Biochemist: The target is a peptidylprolyl isomerase from leotiomyceta.

Target sequence: MGVTKQLISPGNGTDKPKQGDTITMEYTGTLYDQNAPDNKGKQFDSSVGRGDFQTKIGVGQVIRGWDEGVLSADGGMTLGEKCRLTITGDYAYGSRGFPGLIPPNATLVFDVQLKGINSKMM

Starting minibinder: EESIEERIERIAREAFEAHRRGTMSKQDLFLYLNVLRFRARRNGLRLRVRFEDDGKTMILSVSELRQ

Structure prediction before any mutation:
């Protein structure tokens, strides 16, 4: 329920983003599929090969599962960390979904890497 | 059929209309707009959004990114 985090690769263990920081993220988002390896079904979006995604974190500019997954889950991410966030629909795009991209109530799986916190880069 | 530019504009306008009707929160509207800005950028486009009349009017444009 909400967001679940699986560590893929540790970060530096010391530099954590705070609410309101601008983070730089690499991500691949897939629809949850219980029958797929790592539960990664159909890919709906990815930043890989197209430039990293920048956003303020902890302020509702991204889905709640990202805000909580980055800032709080398992003590929060540290710079350089790669993890897999499994995000239930109510922490993602809810019953409305996102037209043409995310079905209603979809659980999402994001493989993410925190590549920067403000001006500090991995 | 529908171009990526037309799709971006349509989704943005539909989200704003839902917000005006009270069926989409302001937070969800801004989440949608933020996603659309990112998707525009990935397609070599820039989505600009401005609000007028105390948020009652949304002005948007989609143009090519320079360089």
């Amino acid at each position: 329920m909400g967001v679940t985090k699986q560590l893929i690769s540790p970060g530096n263990g010391t530099d954590k983003p705070k609410q309101g920081d601008t983070i730089t993220m690499e991500y691949t988002g897939t629809l949850y599929d219980q029958n797929a390896p790592d539960n990664k079904g159909k890919q709906f979006d990815s930043s890989v090969g197209r430039g990293d995604f920048q956003t303020k974190i902890g302020v509702g500019q991204v889905i709640r599962g990202w805000d909580e997954g980055v800032l709080s889950a398992d003590g929060g991410m540290t710079l350089g960390e790669k993890c897999r966030l499994t995000i239930t629909g109510d922490y993602a795009y809810g019953s409305r979904g996102f037209p043409g991209l995310i079905p209603p109530n979809a659980t999402l799986v994001f493989d993410v890497q925190l590549k920067g916190i403000n001006s500090k880069m991995m | 059929e529908e171009s990526i530019e037309e799709r971006i504009e349509r989704i943005a306008r539909e989200a704003f209309e839902a917000h005006r009707r009270g069926t989409m929160s302001k937070q969800d509207l801004f989440l949608y707009l933020n996603v659309l800005r990112f998707r525009a950028r990935r397609n070599g486009l820039r989505l600009r959004v401005r609000f007028e009349d105390d948020g009652k009017t949304m002005i948007l444009s989609v143009s090519e990114l320079r360089q």

Structural biologist: All structures and effects discussed here are a model's predictions, plausible but unconfirmed by experiment.

Biochemist: What do Y32W and R42E, in the binder's second helix, do?

Structural biologist: They are predicted to diminish binding. One enlarges an aromatic ring and the other reverses a charge, but neither the starting binder nor the mutant docks reliably, so contacts offer no explanation.

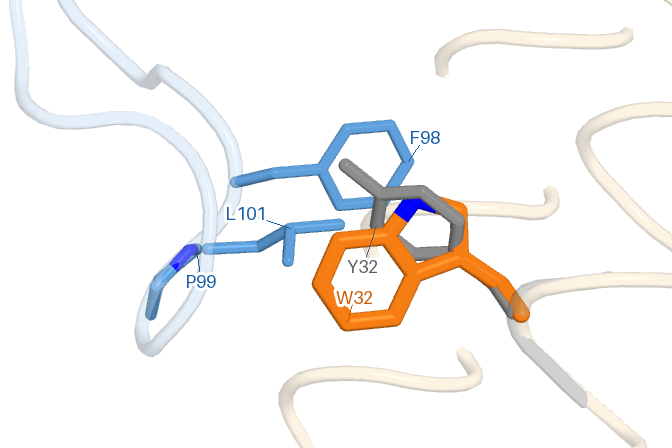
Binder Y32W near target F98, P99 and L101, overlaid in the mutant's pose, with the old side chain gray, the new orange and target residues blue. Here and below, any dashes link polar atoms that lie close in one sampled model; only those that persist from model to model count as bonds in the text.

Biochemist: How about Y32R with R42G?

Structural biologist: That mutant ranks lower than the parent sequence. Glycine can destabilize a helix, though with the placement uncertain, that is only a guess.

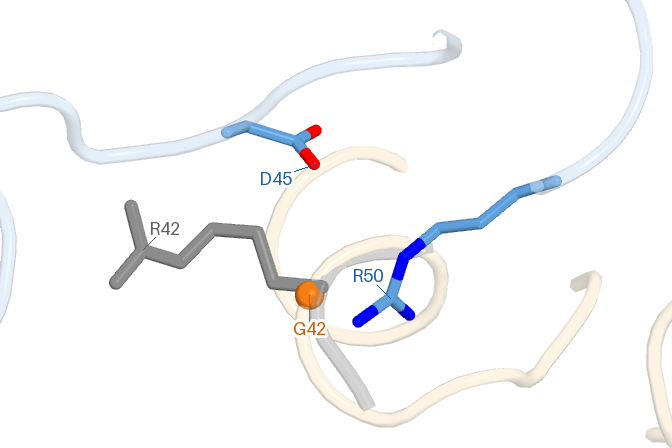
Overlay of binder R42G near target D45 and R50.

Biochemist: And F38S, on the same helix?

Structural biologist: A predicted loss. A large hydrophobic ring gives way to a small hydroxyl group, with no dependable interface to interpret.

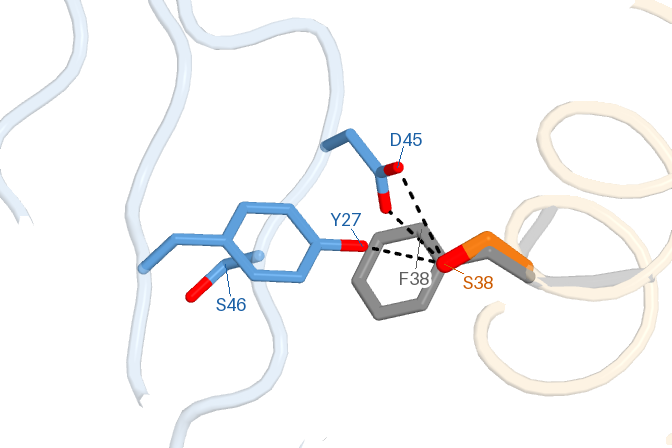
Overlay of binder F38S near target Y27, D45 and S46.

Biochemist: What about R39N next door?

Structural biologist: It ranks lower. The side chain becomes shorter and neutral, and the binder's position remains unresolved.

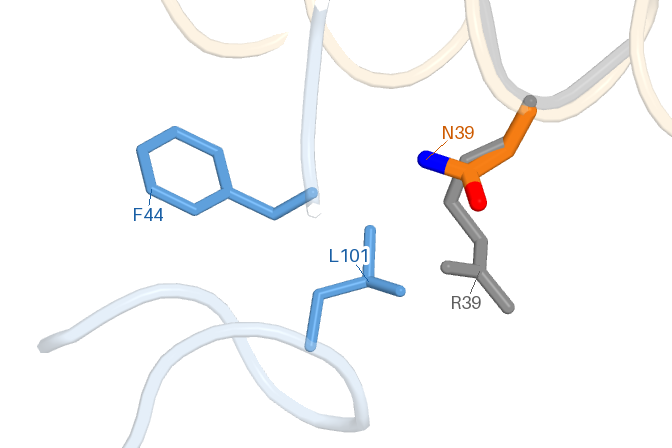
Overlay of binder R39N near target F44 and L101.

Biochemist: Suppose the binder takes Q27Y and N34S?

Structural biologist: Binding is predicted to diminish. Both changes replace amides on the second helix, but their partners on the target cannot be assigned.

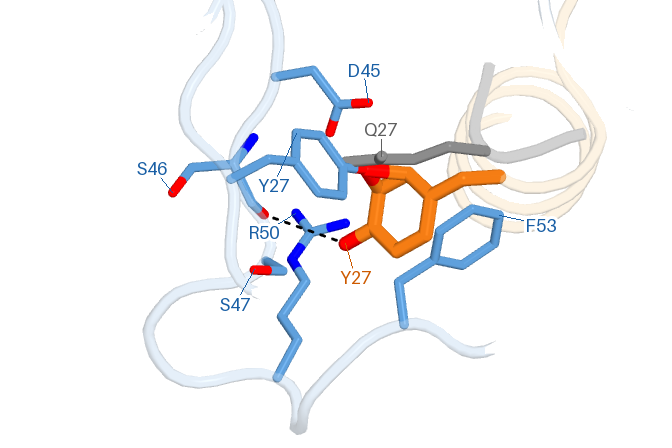
Overlay of binder Q27Y near the target's Y27, D45, R50 and F53.

Biochemist: And Q27D with R42K?

Structural biologist: Another predicted loss. Position 27 turns acidic while 42 stays positive, again without a trustworthy arrangement. The starting binder remains the parent sequence.

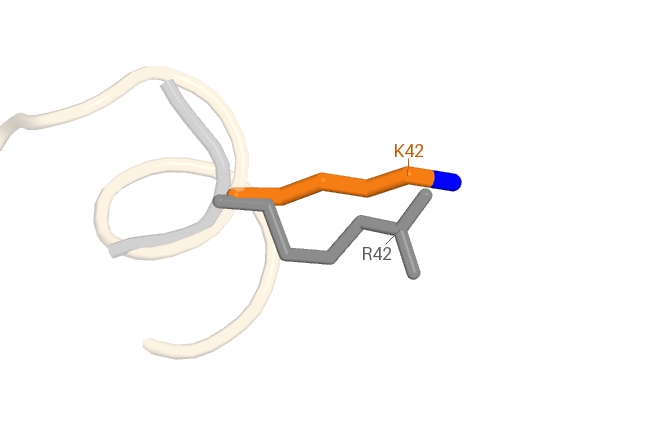
Overlay of binder R42K, with no target residue close enough to draw.

Biochemist: What happens with Q27R and L31S?

Structural biologist: They are predicted to boost binding, and this mutant becomes the parent sequence. The second helix now has a defined seat. Binder R27 lies against target G60, I63 and R64, hydrogen-bonds to the V62 backbone and forms a salt bridge with D67. Binder S31 hydrogen-bonds to the backbone of target I63 and touches Y93. Arginine's reach and serine's compactness plausibly suit this patch, but neither change can be credited alone.

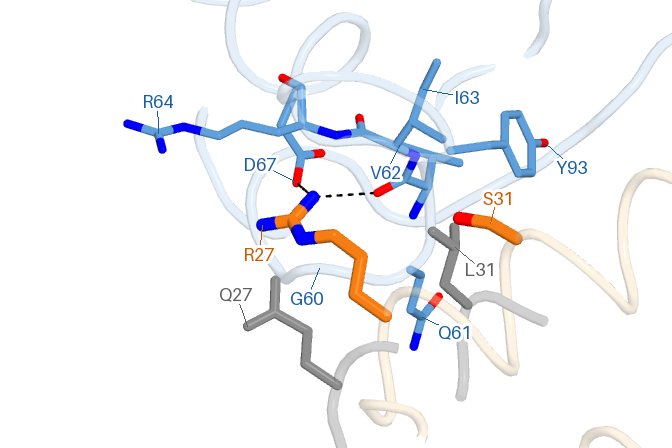
Binder Q27R and L31S among target G60, V62, I63, R64, D67 and Y93.

Biochemist: From there, what do T23S and S31D do?

Structural biologist: The mutant ranks far lower and no longer docks convincingly. In the parent sequence, loop residue T23 hydrogen-bonds to target R96 through its backbone, which serine could also do. I therefore suspect the aspartate, which puts a charge where binder S31 meets the target's backbone.

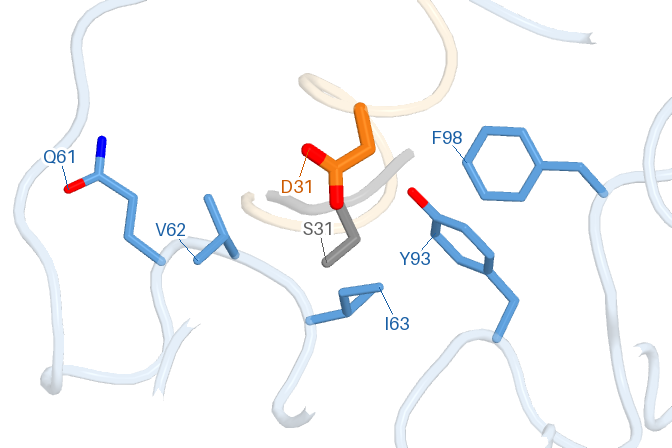
Binder S31D with target Q61, V62, I63, Y93 and F98.

Biochemist: How does S31F fare alongside R41Y?

Structural biologist: It is a large predicted loss, leaving the placement uncertain. Phenylalanine adds bulk and lacks the hydroxyl that bonds to target I63. Binder R41 rests against target R50 and makes a backbone hydrogen bond to it, so either replacement could be responsible.

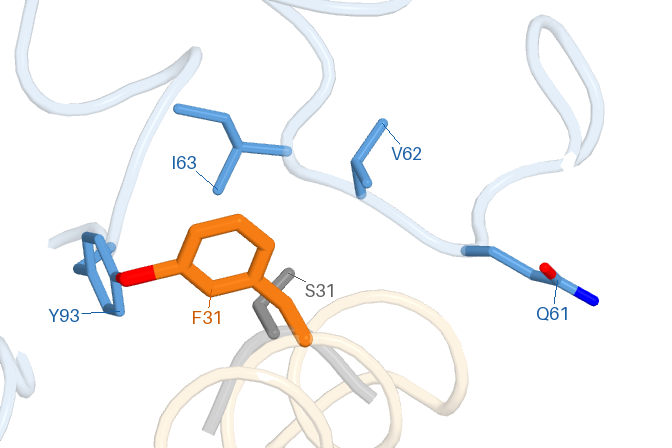
Binder S31F with target Q61, V62, I63 and Y93.

Biochemist: What about Y32W with N34H?

Structural biologist: Predicted binding diminishes sharply, and no reliable complex emerges. Binder Y32 nestles against target Y93 and the loop from R96 to P99, hydrogen-bonding to the G97 backbone. Binder N34 touches target F53 and bonds to the Q61 backbone. Larger side chains may upset either fit.

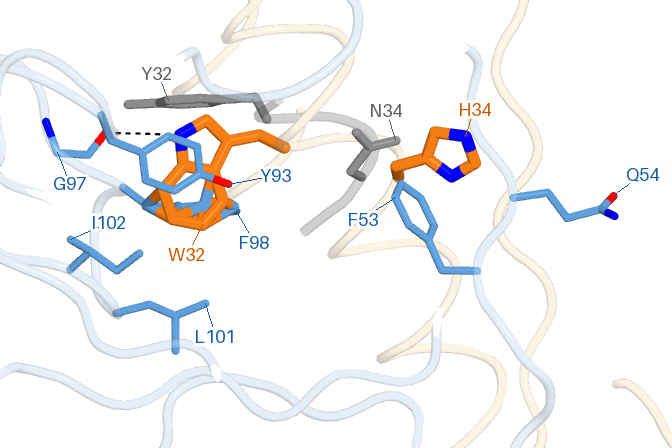
Binder Y32W and N34H with target F53, Y93, G97 and F98.

Biochemist: And I4V with V35L?

Structural biologist: A large predicted gain, and both changes enter the parent sequence. Binder V35 contacts target Y93 and F98; leucine keeps those and also reaches F44 and D45, probably filling this largely aromatic site better. Position 4, in the first helix, makes no lasting target contact either way, so leucine is the likelier cause, though no mutant isolates it.

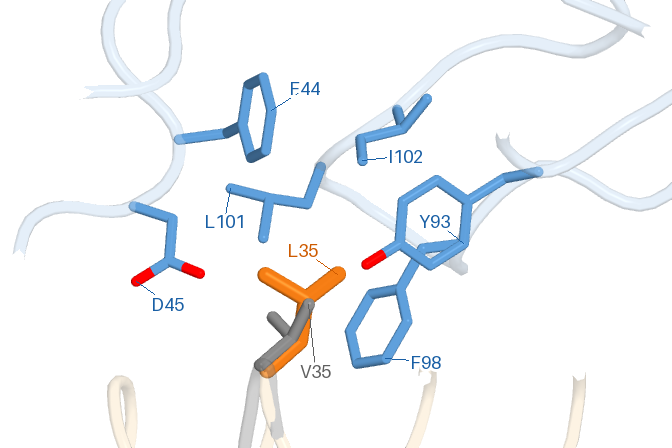
Binder V35L among target F44, D45, Y93, F98 and L101.

Biochemist: What does F38S do in this background?

Structural biologist: It ranks far higher and is carried forward. Binder F38 lies against target F44, D45 and S46, whereas serine hydrogen-bonds to D45. A small hydroxyl probably suits that carboxylate better than a greasy ring. The gain comes even though binder R41 loses its backbone bond to target R50, and binder R42 approaches that same positive residue. F38S ranks lower in the starting binder, so its benefit seems to require an already seated helix.

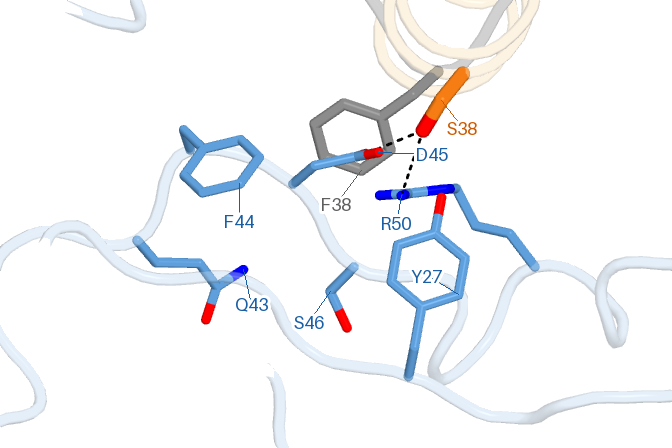
Binder F38S with target Y27, F44, D45, S46 and R50.

Biochemist: What if the binder takes L35R?

Structural biologist: That is predicted to diminish binding greatly, and the docking becomes unreliable. Leucine now sits among target D45, Y93, F98 and L101. Despite the nearby aspartate, these mostly hydrophobic surroundings probably accommodate a charge poorly.

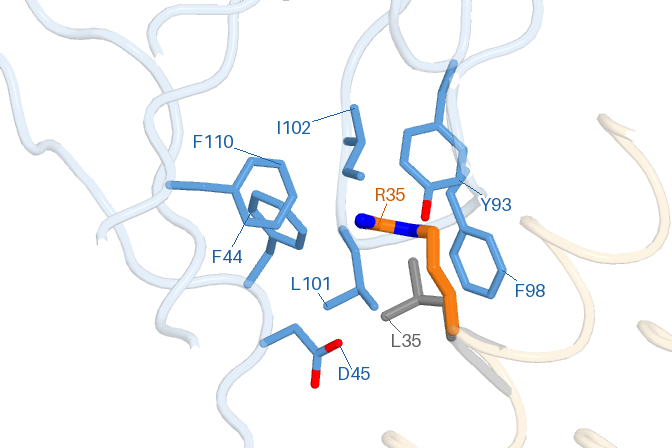
Binder L35R laid onto the parent's pose, near target D45, Y93, F98 and L101.

Biochemist: How about S38R together with R42D?

Structural biologist: The pair ranks far lower. Binder R38 trades serine's hydrogen bond for a salt bridge with target D45 and touches S47. Binder D42 replaces a like-charge encounter with a salt bridge to target R50. Those contacts look favorable, so they do not explain the result.

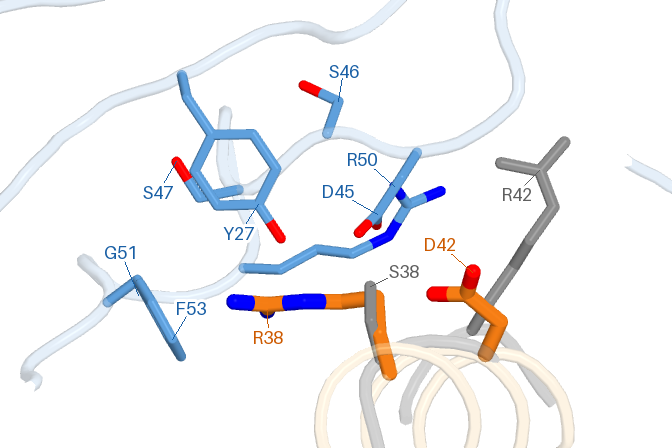
Binder S38R and R42D with target D45, S47 and R50.

Biochemist: And T23Q, in the binder's loop?

Structural biologist: Predicted binding is essentially unchanged, and the parent sequence keeps threonine. Either residue hydrogen-bonds to target R96 through its backbone, which suggests the side chain matters little.

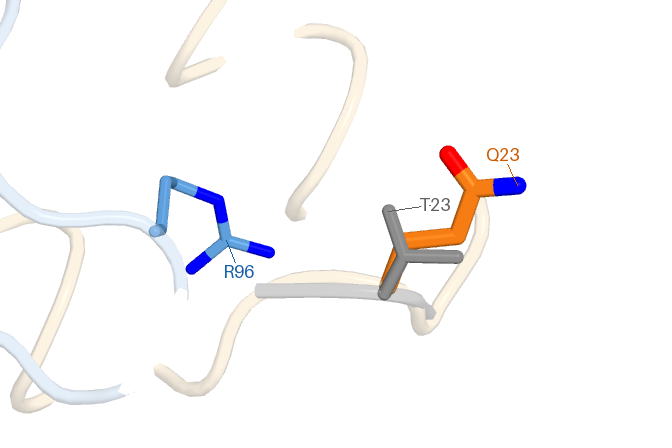
Binder T23Q beside target R96.

Biochemist: What comes of R27H with R39Y?

Structural biologist: A large predicted loss. Histidine retains target G60 and the V62 backbone bond, but gives up I63, R64 and the D67 salt bridge. Binder residue 39 touches target L101 either way. Elsewhere, binder S31 and Y32 lose target Y93 and P99 respectively, while binder L35 and R42 gain contact with target F44. Losing arginine's reach and charge at 27 seems the likeliest cause, although R39Y may contribute.

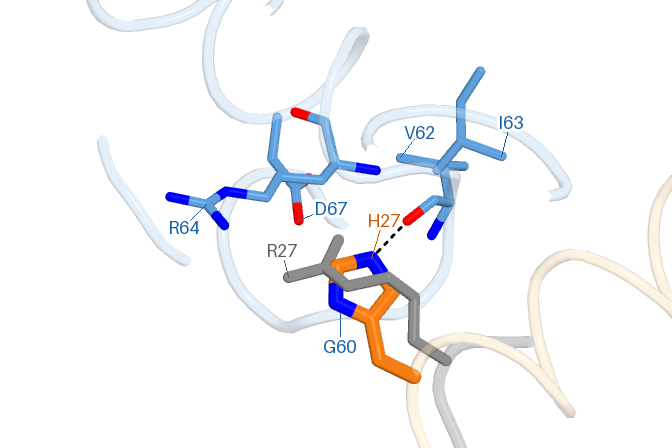
Binder R27H with target G60, V62, I63, R64 and D67.

Biochemist: What does S38R do alone?

Structural biologist: It ranks far lower, so this loss needs no change at 42. Arginine forms a salt bridge with target D45 and a hydrogen bond with target Y27, lying against both. Taken with phenylalanine's result, that suggests bulk is costly here once the helix is seated.

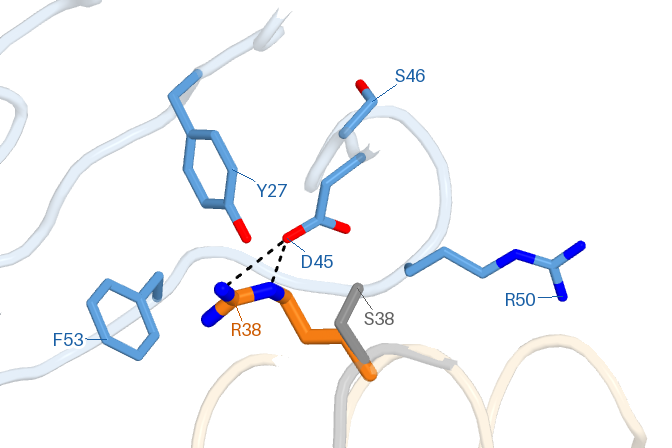
Binder S38R with target Y27, D45, S46, R50 and F53.

Biochemist: And N34H by itself?

Structural biologist: It is predicted to diminish binding. Histidine still touches target F53 and gains packing and a hydrogen bond with target Y27, but loses asparagine's bond to the Q61 backbone. That backbone bond may be the more valuable one.

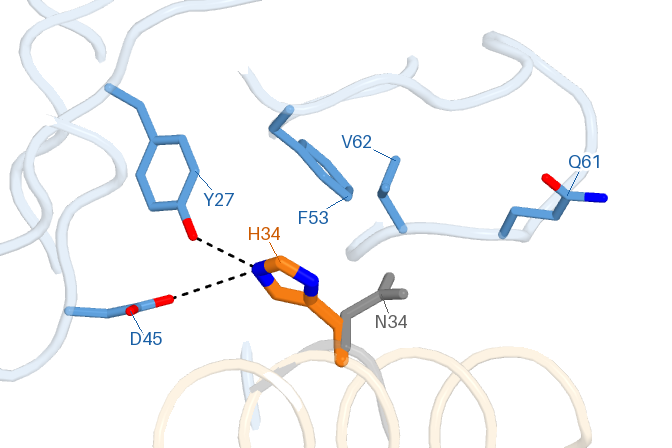
Binder N34H with target Y27, F53 and Q61.

Biochemist: How do F30Y and S31T fare?

Structural biologist: They rank lower. Either ring at binder position 30 leans on target Q61. Threonine contacts target V62, I63 and Y93 but lacks serine's bond to the I63 backbone. Its extra methyl may misalign the hydroxyl, though the two changes cannot be separated.

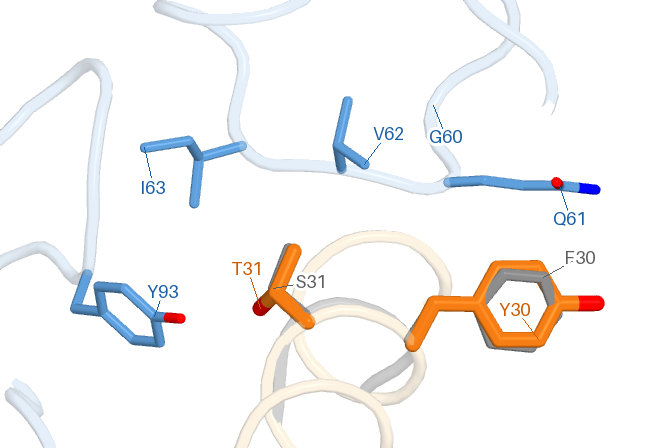
Binder F30Y and S31T with target Q61, V62, I63 and Y93.

Biochemist: Which sequence ranks highest overall?

Structural biologist: The one carrying I4V, Q27R, L31S, V35L and F38S. It ranks far above the start and has a confidently predicted interface.

Final sequence: EESVEERIERIAREAFEAHRRGTMSKRDLFSYLNLLRSRARRNGLRLRVRFEDDGKTMILSVSELRQ

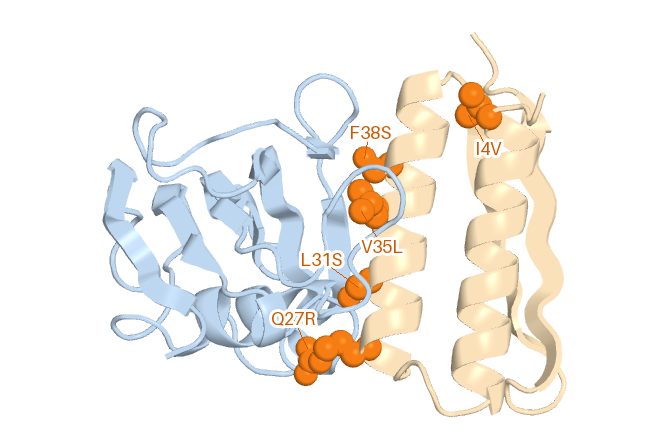
The final complex, with the target pale blue, the binder pale orange and side chains that differ from the start as orange spheres.

Biochemist: So what does this target want from a binder?

Structural biologist: The predictions favor a helix that combines hydrogen bonds to the target's backbone with hydrophobic packing. At binder position 27 they favor a long, positive arginine reaching target D67. Small serines suit 31 and 38, bonding to the target's I63 backbone and D45, and asparagine suits 34, bonding to the target's Q61 backbone. Tyrosine at 32 and leucine at 35 cover target Y93 and F98, with binder I11 and L36 also meeting F98. Position 23 appears more tolerant.

They disfavor a positive charge at 35, bulk at 38 and histidine at 34. On the weaker evidence of paired changes, they also argue against shortening R27, replacing Y32 or putting anything larger than serine at 31. An added salt bridge is no guarantee of a predicted gain: side-chain size seems to matter as much as complementary charge.